The surface that this binder covers is a patch of helices and neighbouring loops, where aliphatic and aromatic side chains lie among polar and charged ones. It belongs to a Pseudomonadales 2,4-dihydroxyhept-2-ene-1,7-dioic acid aldolase, and the sequence here may be just one domain of that protein.

Target sequence: MRPRRKPVQPRARRCASKEASLKASPEHGSEFLTLAANTTVVTENPSRLINRLCKHWGHKFPVRHDEREGEIQLGIGHCRLAVVEAGLEVSVAGESAEQLQQLQQVVADHLKRMASDEILDFSWRP

The starting design, a 65-residue minibinder: PLPKPYSPRTMALLRRLQRRYLGPGASEYARRQFARNAFLAMLADLDEEAEAEREAERRRTGLAQ

This is the structural model for those sequences.
Amino acid sequence: MRPRRKPVQPRARRCASKEASLKASPEHGSEFLTLAANTTVVTENPSRLINRLCKHWGHKFPVRHDEREGEIQLGIGHCRLAVVEAGLEVSVAGESAEQLQQLQQVVADHLKRMASDEILDFSWRP
Amino acid sequence: PLPKPYSPRTMALLRRLQRRYLGPGASEYARRQFARNAFLAMLADLDEEAEAEREAERRRTGLAQ
């Protein structure tokens, strides 16, 4: 009688194929290799923009927010929003220039849609 | 607030992306491609849900015309 069930790899294989994908987040590498971009957006309603964006993305992504700040974990990076004197400070960070550019575009596009008839201008800087 | 489930179409896409990019021995490039494509799929699902909700609201309130 051979003990052919000795290689109990299903658990390891299953963990590597599924759990590794969720753990493949660049979180740990992001702090040292993170590329960042920031913009100050002039707006009359920075708190409303924070609330609208965070509620929208909070349906699917981890979000923390209040009237003055928001933080959203987007998988390819993260986004922070804060009320500042001039309006809204928006910060995005990612592991690569491609991810950073994608975050810049996605965040700006969504904020513009949530601004109703207010025109927002984005000038990204490091 | 509790996260809403992704649509069946989006879940199927995410599973397909996982199989395509995250097999055993997946490279760092493959993992980044998965993260990018999965993010886009999740974003599209959420945006479609929000658009459908806005359309349903317009029908209930008569603002659709």
């Amino acid at each position: 009688m051979r003990p052919r069930r000795k290689p109990v790899q299903p658990r390891a294989r299953r963990c590597a194929s599924k759990e590794a994908s969720l753990k493949a987040s660049p979180e740990h590498g992001s702090e040292f290799l993170t590329l960042a971009a920031n913009t100050t957006v002039v707006t009359e309603n920075p708190s409303r923009l924070i609330n609208r964006l965070c509620k929208h993305w909070g349906h699917k992504f981890p979000v923390r927010h209040d009237e003055r700040e928001g933080e959203i974990q987007l998988g390819i990076g993260h986004c922070r929003l804060a009320v500042v004197e001039a309006g809204l400070e928006v910060s995005v960070a990612g592991e690569s220039a491609e991810q950073l550019q994608q975050l810049q575009q996605v965040v700006a596009d969504h904020l513009k849609r949530m601004a109703s008839d207010e025109i927002l201008d984005f000038s990204w800087r490091p | 607030p509790l996260p809403k489930p992704y649509s069946p179409r989006t879940m199927a896409l995410l599973r397909r992306l996982q199989r395509r990019y995250l097999g055993p021995g997946a490279s760092e490039y493959a993992r980044r491609q998965f993260a990018r494509n999965a993010f886009l799929a999740m974003l599209a699902d959420l945006d479609e849900e929000a658009e459908a909700e806005r359309e349903a609201e317009r029908r209930r309130t008569g603002l659709a015309q």

All structures and binding outcomes here are computed, and none has been measured. Each trial makes substitutions in the parent, the best design so far, and is compared with it. Residues belong to the binder unless marked as the target's.

Trial 1. What happens with Y6S in a loop, plus R31I and L43V in helix 2? The starting design has no reliable placement on the target, so its contacts are unknown.

Result: The variant ranks worse. It cannot be placed reliably either, leaving no contacts to explain the decline.

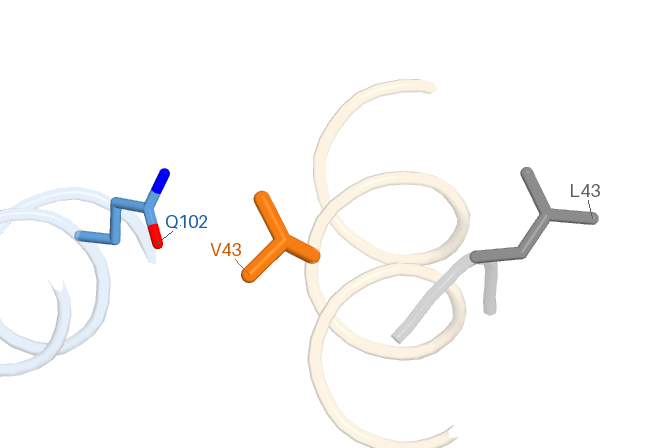
L43V is shown near target Q102 with the old binder laid onto the new pose, the old side chain in gray, the new in orange and target residues in blue. Only one of the repeated predictions is pictured each time, with dashes for its possible hydrogen bonds; the description keeps to bonds found in a majority of the models.

Trial 2. How do F34D and D47I fare, replacing a ring with an acid and an acid with a hydrocarbon in helix 2? Neither original residue has known partners.

Result: Predicted binding is weaker. The pose remains uncertain, and the two effects cannot be separated.

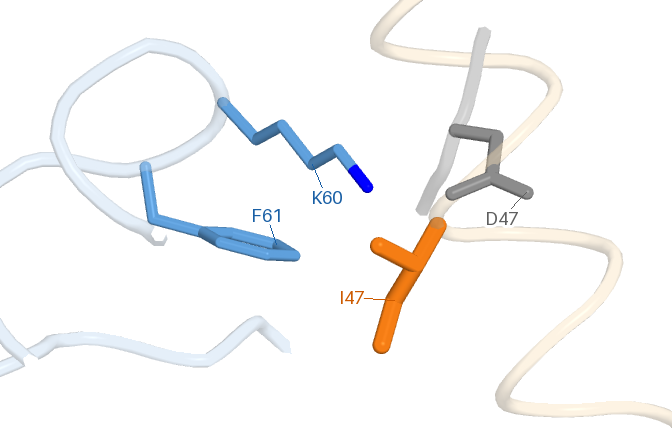
D47I with target K60 and F61, the old binder overlaid on the new pose.

Trial 3. What does F39N do alone? It exchanges a helix 2 phenylalanine, whose contacts are undefined, for a small polar amide.

Result: Predicted affinity is lower. Losing nonpolar surface may matter, but there is no dependable pose to support that inference.

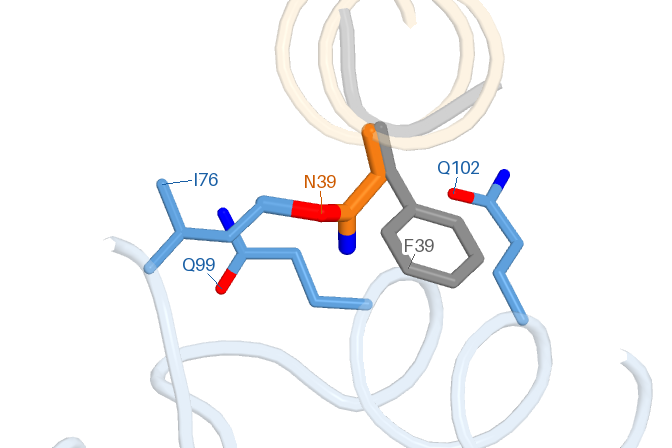
F39N with target I76, Q99 and Q102, the old binder overlaid on the new pose.

Trial 4. What comes of adding a positive charge to helix 1 with Q18R? No partners can be assigned to the glutamine.

Result: The variant ranks about the same. Its placement is still unresolved, and the starting design remains the parent.

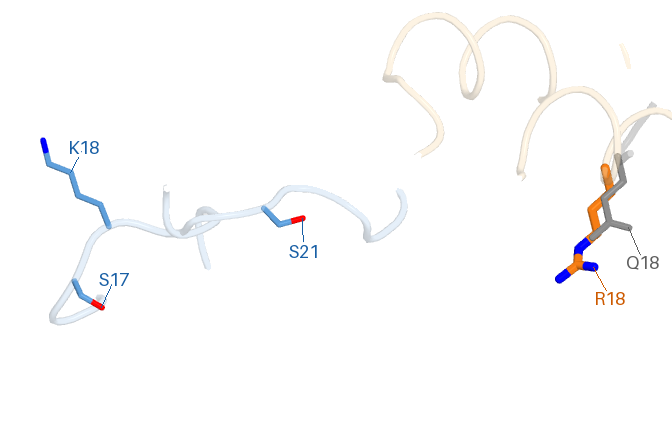
Q18R with target S17, K18 and S21.

Trial 5. How does R36L affect the design? A long, charged side chain in helix 2, with no established contacts, becomes shorter and nonpolar.

Result: Predicted binding is far stronger, and this variant becomes the parent. The binder now has a well-defined pose, with L36 resting against target I76, E98 and Q102. Leucine probably suits the target isoleucine and the carbon stems of the two polar residues, without the cost of partly burying a charge.

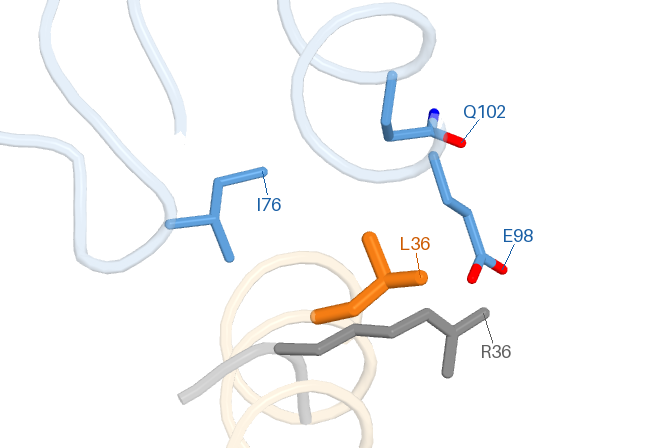
R36L with target I76, E98 and Q102.

Trial 6. What follows from pairing P5G with Y29E? The backbone of loop residue P5 hydrogen-bonds to target K60, while Y29 in helix 2 has no persistent target contact.

Result: The pair ranks better and is carried forward. G5 keeps the backbone hydrogen bond, but K4 loses its contacts with target H59 and K60, and D45 loses its salt bridge to target K60. These changes do not explain the gain, and neither substitution can be credited alone.

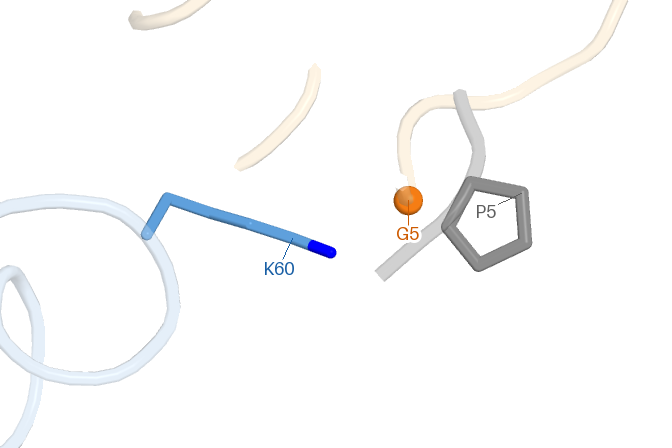
P5G with target K60, the old binder overlaid on the new pose.

Trial 7. What do R32L, F39E and L46H do together in helix 2? R32 only grazes target E95, S96 and Q99. F39 nestles against target F61, L74, I76 and V106, and L46 against target H56, W57 and K60.

Result: This is a far poorer predicted binder, with no reliable pose. Placing a carboxylate among the nonpolar neighbours of position 39 is a plausible cause, though the other substitutions may contribute.

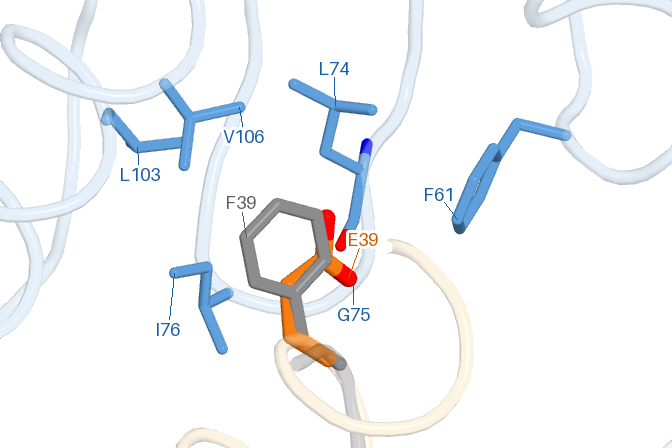
F39E with target F61, L74, I76 and V106, the variant overlaid on the parent's pose.

Trial 8. How does helix 2 respond to R31E, L40G and L46Y? R31 has no consistent target partner, L40 brushes target Q102, and L46 lies against target H56, W57 and K60.

Result: Predicted affinity is far lower, and the placement becomes uncertain. Glycine may destabilise the helix, or tyrosine may crowd the space around position 46, but neither is tested alone.

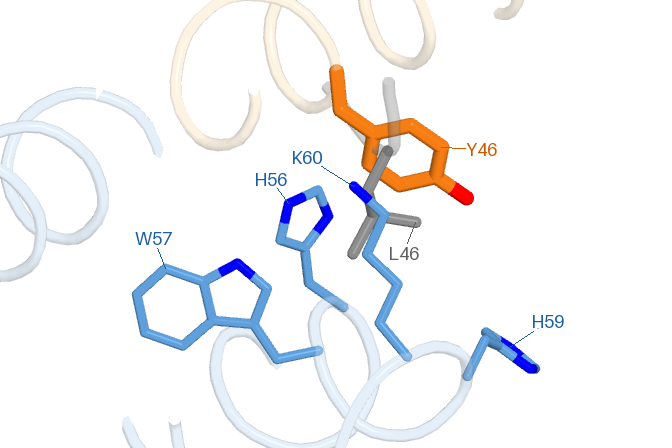
L46Y with target H56, W57, H59 and K60.

Trial 9. What is the effect of D47S in helix 2? The aspartate hydrogen-bonds to target H56 and H110 and forms a salt bridge with target R113.

Result: The variant ranks far worse. S47 makes no lasting contact with the target, and L43 loses its packing against target H110. Serine is probably too short to span this polar cluster, and it has no charge to pair with the arginine.

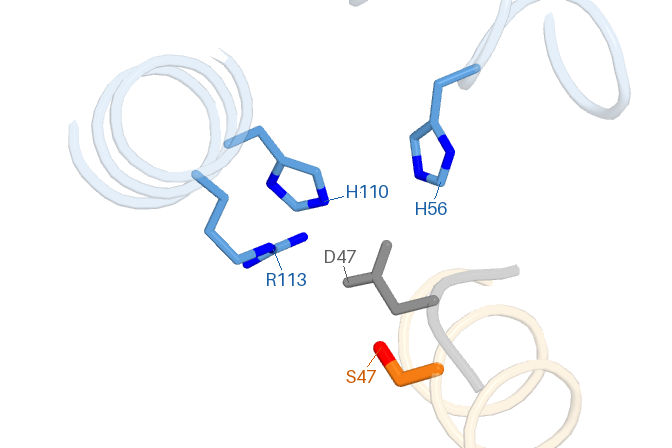
D47S with target H56, H110 and R113.

Trial 10. Does moving a side-chain branch, as L46I does, change anything? This helix 2 leucine contacts target H56, W57 and K60.

Result: The variant is expected to be a stronger binder and becomes the parent. I46 keeps those partners and adds target F61. Nearby, F39 gains target L103, and L43 trades target H110 for target F61. The altered shape appears to seat the helix more snugly on the nonpolar patch.

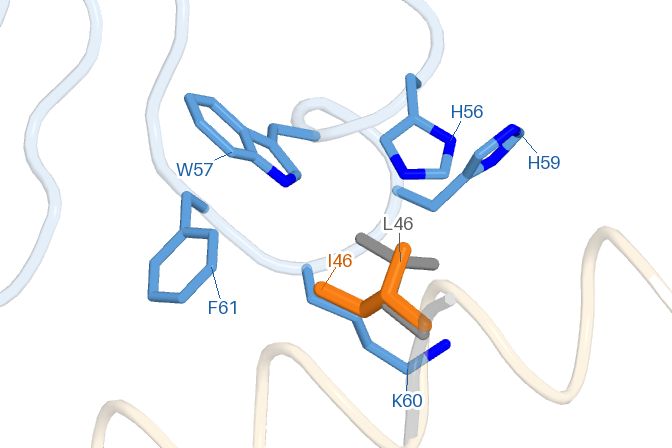
L46I with target H56, W57, K60 and F61.

Trial 11. Where do L43V, I46V and R54E, all in helix 2, leave the design? L43 touches target W57, F61 and V106, and I46 touches target H56, W57, K60 and F61. R54 has no regular target partner.

Result: Predicted affinity is higher, and all three substitutions pass into the parent. V43 retains only target V106, V46 retains target H56 and K60, and F39 loses target F61. This sparser packing does not account for the gain. The charge reversal at position 54 might act indirectly, but its share is unknown.

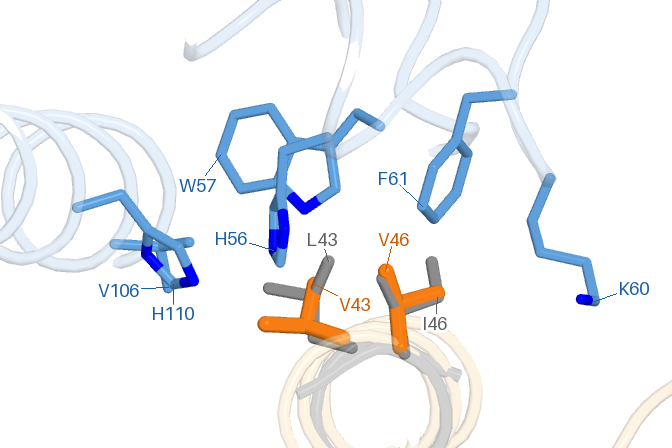
I46V and L43V with target H56, W57, K60, F61 and V106.

Trial 12. What happens when helix 2 takes L36R, L40M and V46L? L36 sits against target E98 and Q102, L40 skims target Q102 and V106, and V46 meets target H56 and K60.

Result: Predicted binding is weaker, despite added contacts. R36 lies along target E98, Q99 and Q102, with a backbone hydrogen bond to the last. M40 packs against target Q102 and V106, and L46 adds target W57 and H59, but Q33 loses its hydrogen bond to target E98. Trial 5 makes the returning arginine a likely cause, although it is not isolated here.

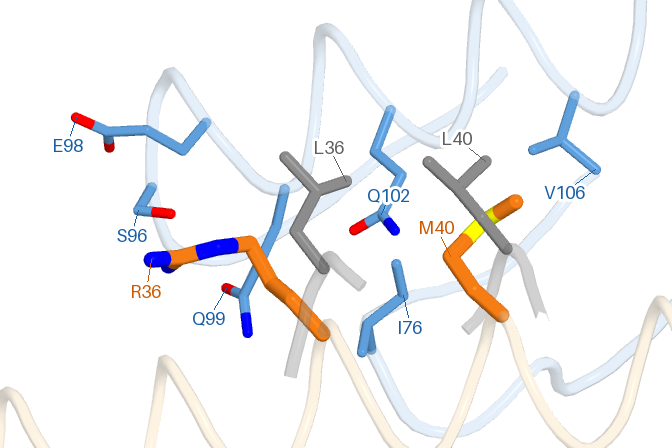
L36R and L40M with target I76, E98, Q99, Q102 and V106.

Trial 13. How does D47T compare with the parent? D47 hydrogen-bonds to target H56 and H110, packs against the latter, and pairs its charge with target R113.

Result: The variant is expected to be a much weaker binder. Of those interactions, T47 keeps only the hydrogen bond to target H110, while V43 gains contact with target F61. As with serine, a neutral hydroxyl seems unable to replace the carboxylate.

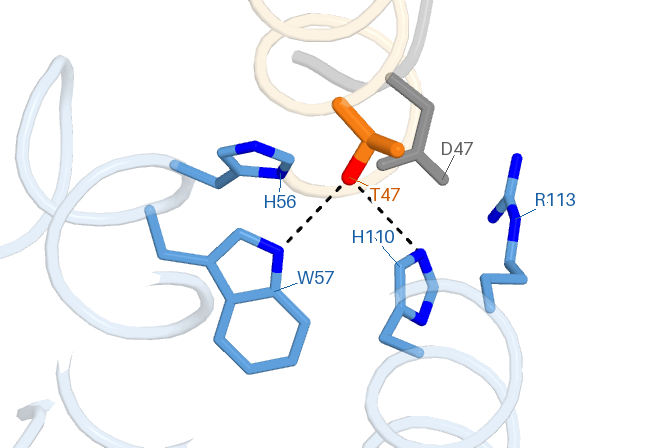
D47T with target H56, H110 and R113.

Trial 14. What do M42Q, V46L and D47S produce in combination? Along helix 2, M42 leans on target F61, V46 meets target H56 and K60, and D47 engages target H56, H110 and R113.

Result: The combination ranks far worse. Q42 still touches target F61, and L46 contacts target W57, K60 and F61, but S47 scarcely reaches the aspartate's partners. Given trial 9, the lost polar network is the likeliest explanation.

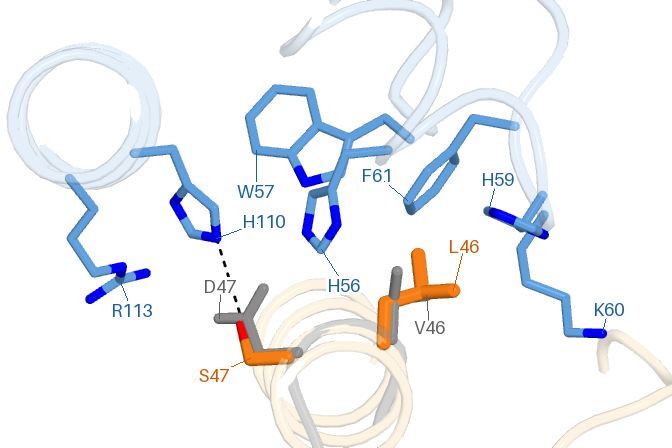
V46L and D47S with target H56, W57, K60, F61, H110 and R113.

Trial 15. What does V43N do, placing an amide of similar size where a helix 2 valine contacts target V106?

Result: Predicted affinity is much lower. N43 packs against target W57 and hydrogen-bonds to it, but the contact with target V106 disappears. D47 also loses its packing against target H110, and Q33 its bond to target E98. The new hydrogen bond probably cannot repay the cost of removing water from an amide at a site that accepts leucine or valine.

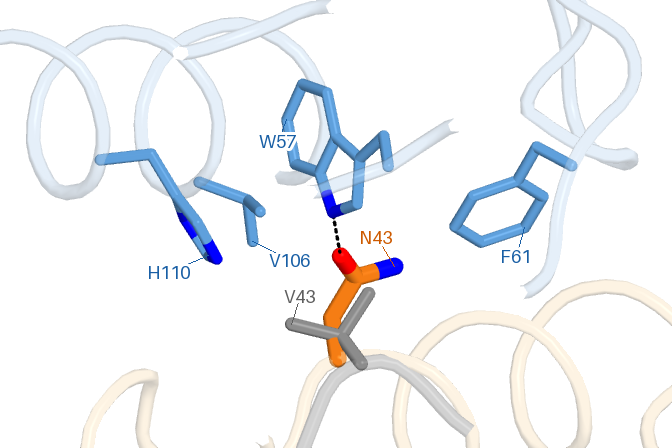
V43N with target W57, F61, V106 and H110.

Trial 16. How do G5E, L36N and F39V fare? Loop residue G5 lightly touches target K60. In helix 2, L36 meets target E98 and Q102, and F39 sits among target L74, I76, L103 and V106.

Result: Predicted binding is far weaker, and no trustworthy pose emerges. Reduced nonpolar packing at positions 36 and 39 could be responsible, but the three effects are entangled.

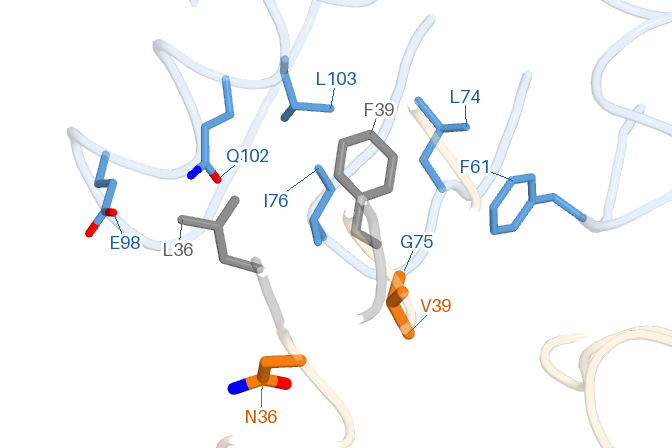
F39V and L36N with target L74, I76, E98, Q102 and L103.

Trial 17. What about F39V by itself? It puts a smaller, still nonpolar side chain where the ring contacts target L74, I76, L103 and V106.

Result: This is a much poorer predicted binder, again without a settled placement. Nonpolar character alone appears insufficient, probably because valine cannot fill the space that the ring occupies.

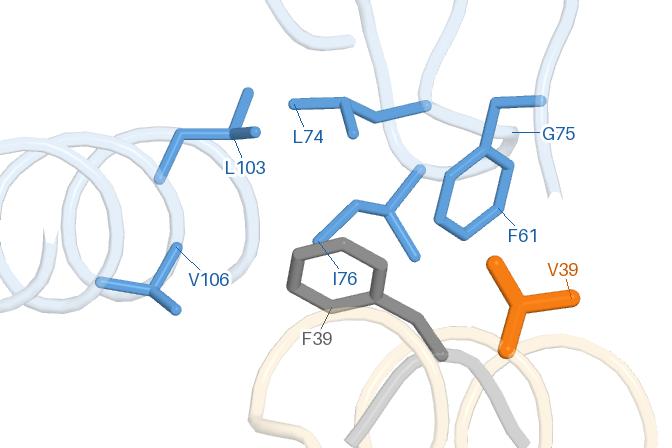
F39V with target L74, I76, L103 and V106.

Trial 18. What is the effect of A35W, which puts a large ring system in helix 2? The alanine makes only glancing contact with target I76 and Q99.

Result: The variant ranks worse. W35 merely grazes target I76. L2 gains contacts with target P62, V63 and E71, but Y6 loses target K60, and both Q33 and L36 lose target E98. The bulk may shift the binder without adding useful packing of its own.

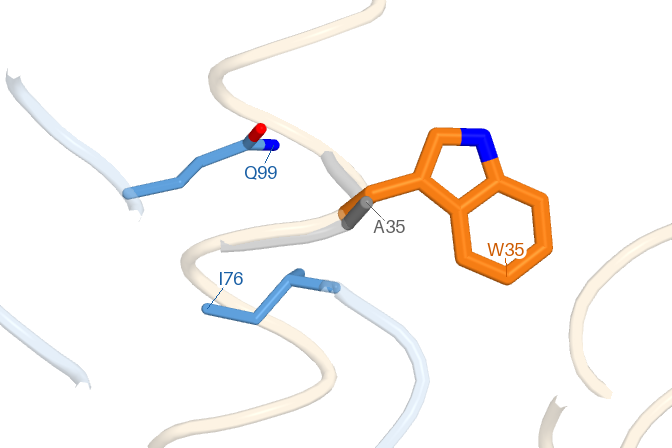
A35W with target I76 and Q99.

The best design overall comes from trial 11. It differs from the start by P5G, Y29E, R36L, L43V, L46V and R54E, ranks far better, and has a confidently predicted interface.

Final sequence: PLPKGYSPRTMALLRRLQRRYLGPGASEEARRQFALNAFLAMVADVDEEAEAEEEAERRRTGLAQ

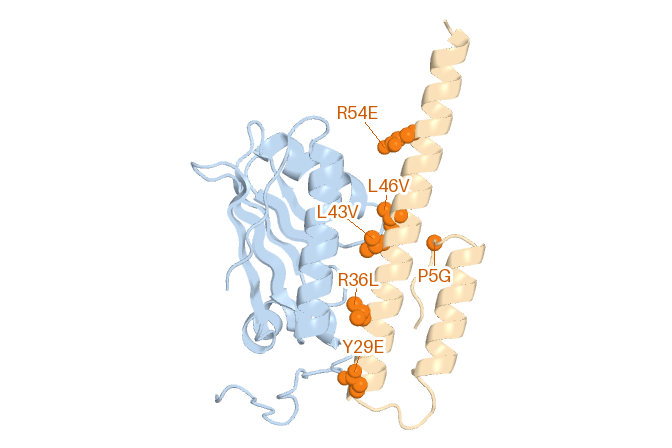
The whole final complex, with the target pale blue, the binder pale orange and side chains that differ from the start as orange spheres.

For this target, the predictions favor an interface carried by one face of helix 2. They favor leucine over arginine at position 36, beside target E98 and Q102, and a large phenylalanine ring at 39, against target L74, I76, L103 and V106. Positions 43 and 46 suit branched nonpolar side chains, both valine in the best design. Position 47 does best with aspartate, which links target H56, H110 and R113. In the final model, M42 supports this core by packing against target F61, Q33 hydrogen-bonds to target E98, and target K60 receives packing from Y6 and a salt bridge from E49, though none of these is tested alone.

The predictions disfavor a smaller or polar residue at 39, asparagine at 43, a neutral hydroxyl at 47 and tryptophan at 35. Extra contacts do not by themselves mean stronger predicted binding, and matching each side chain's shape and chemistry to its target neighbours appears to matter more.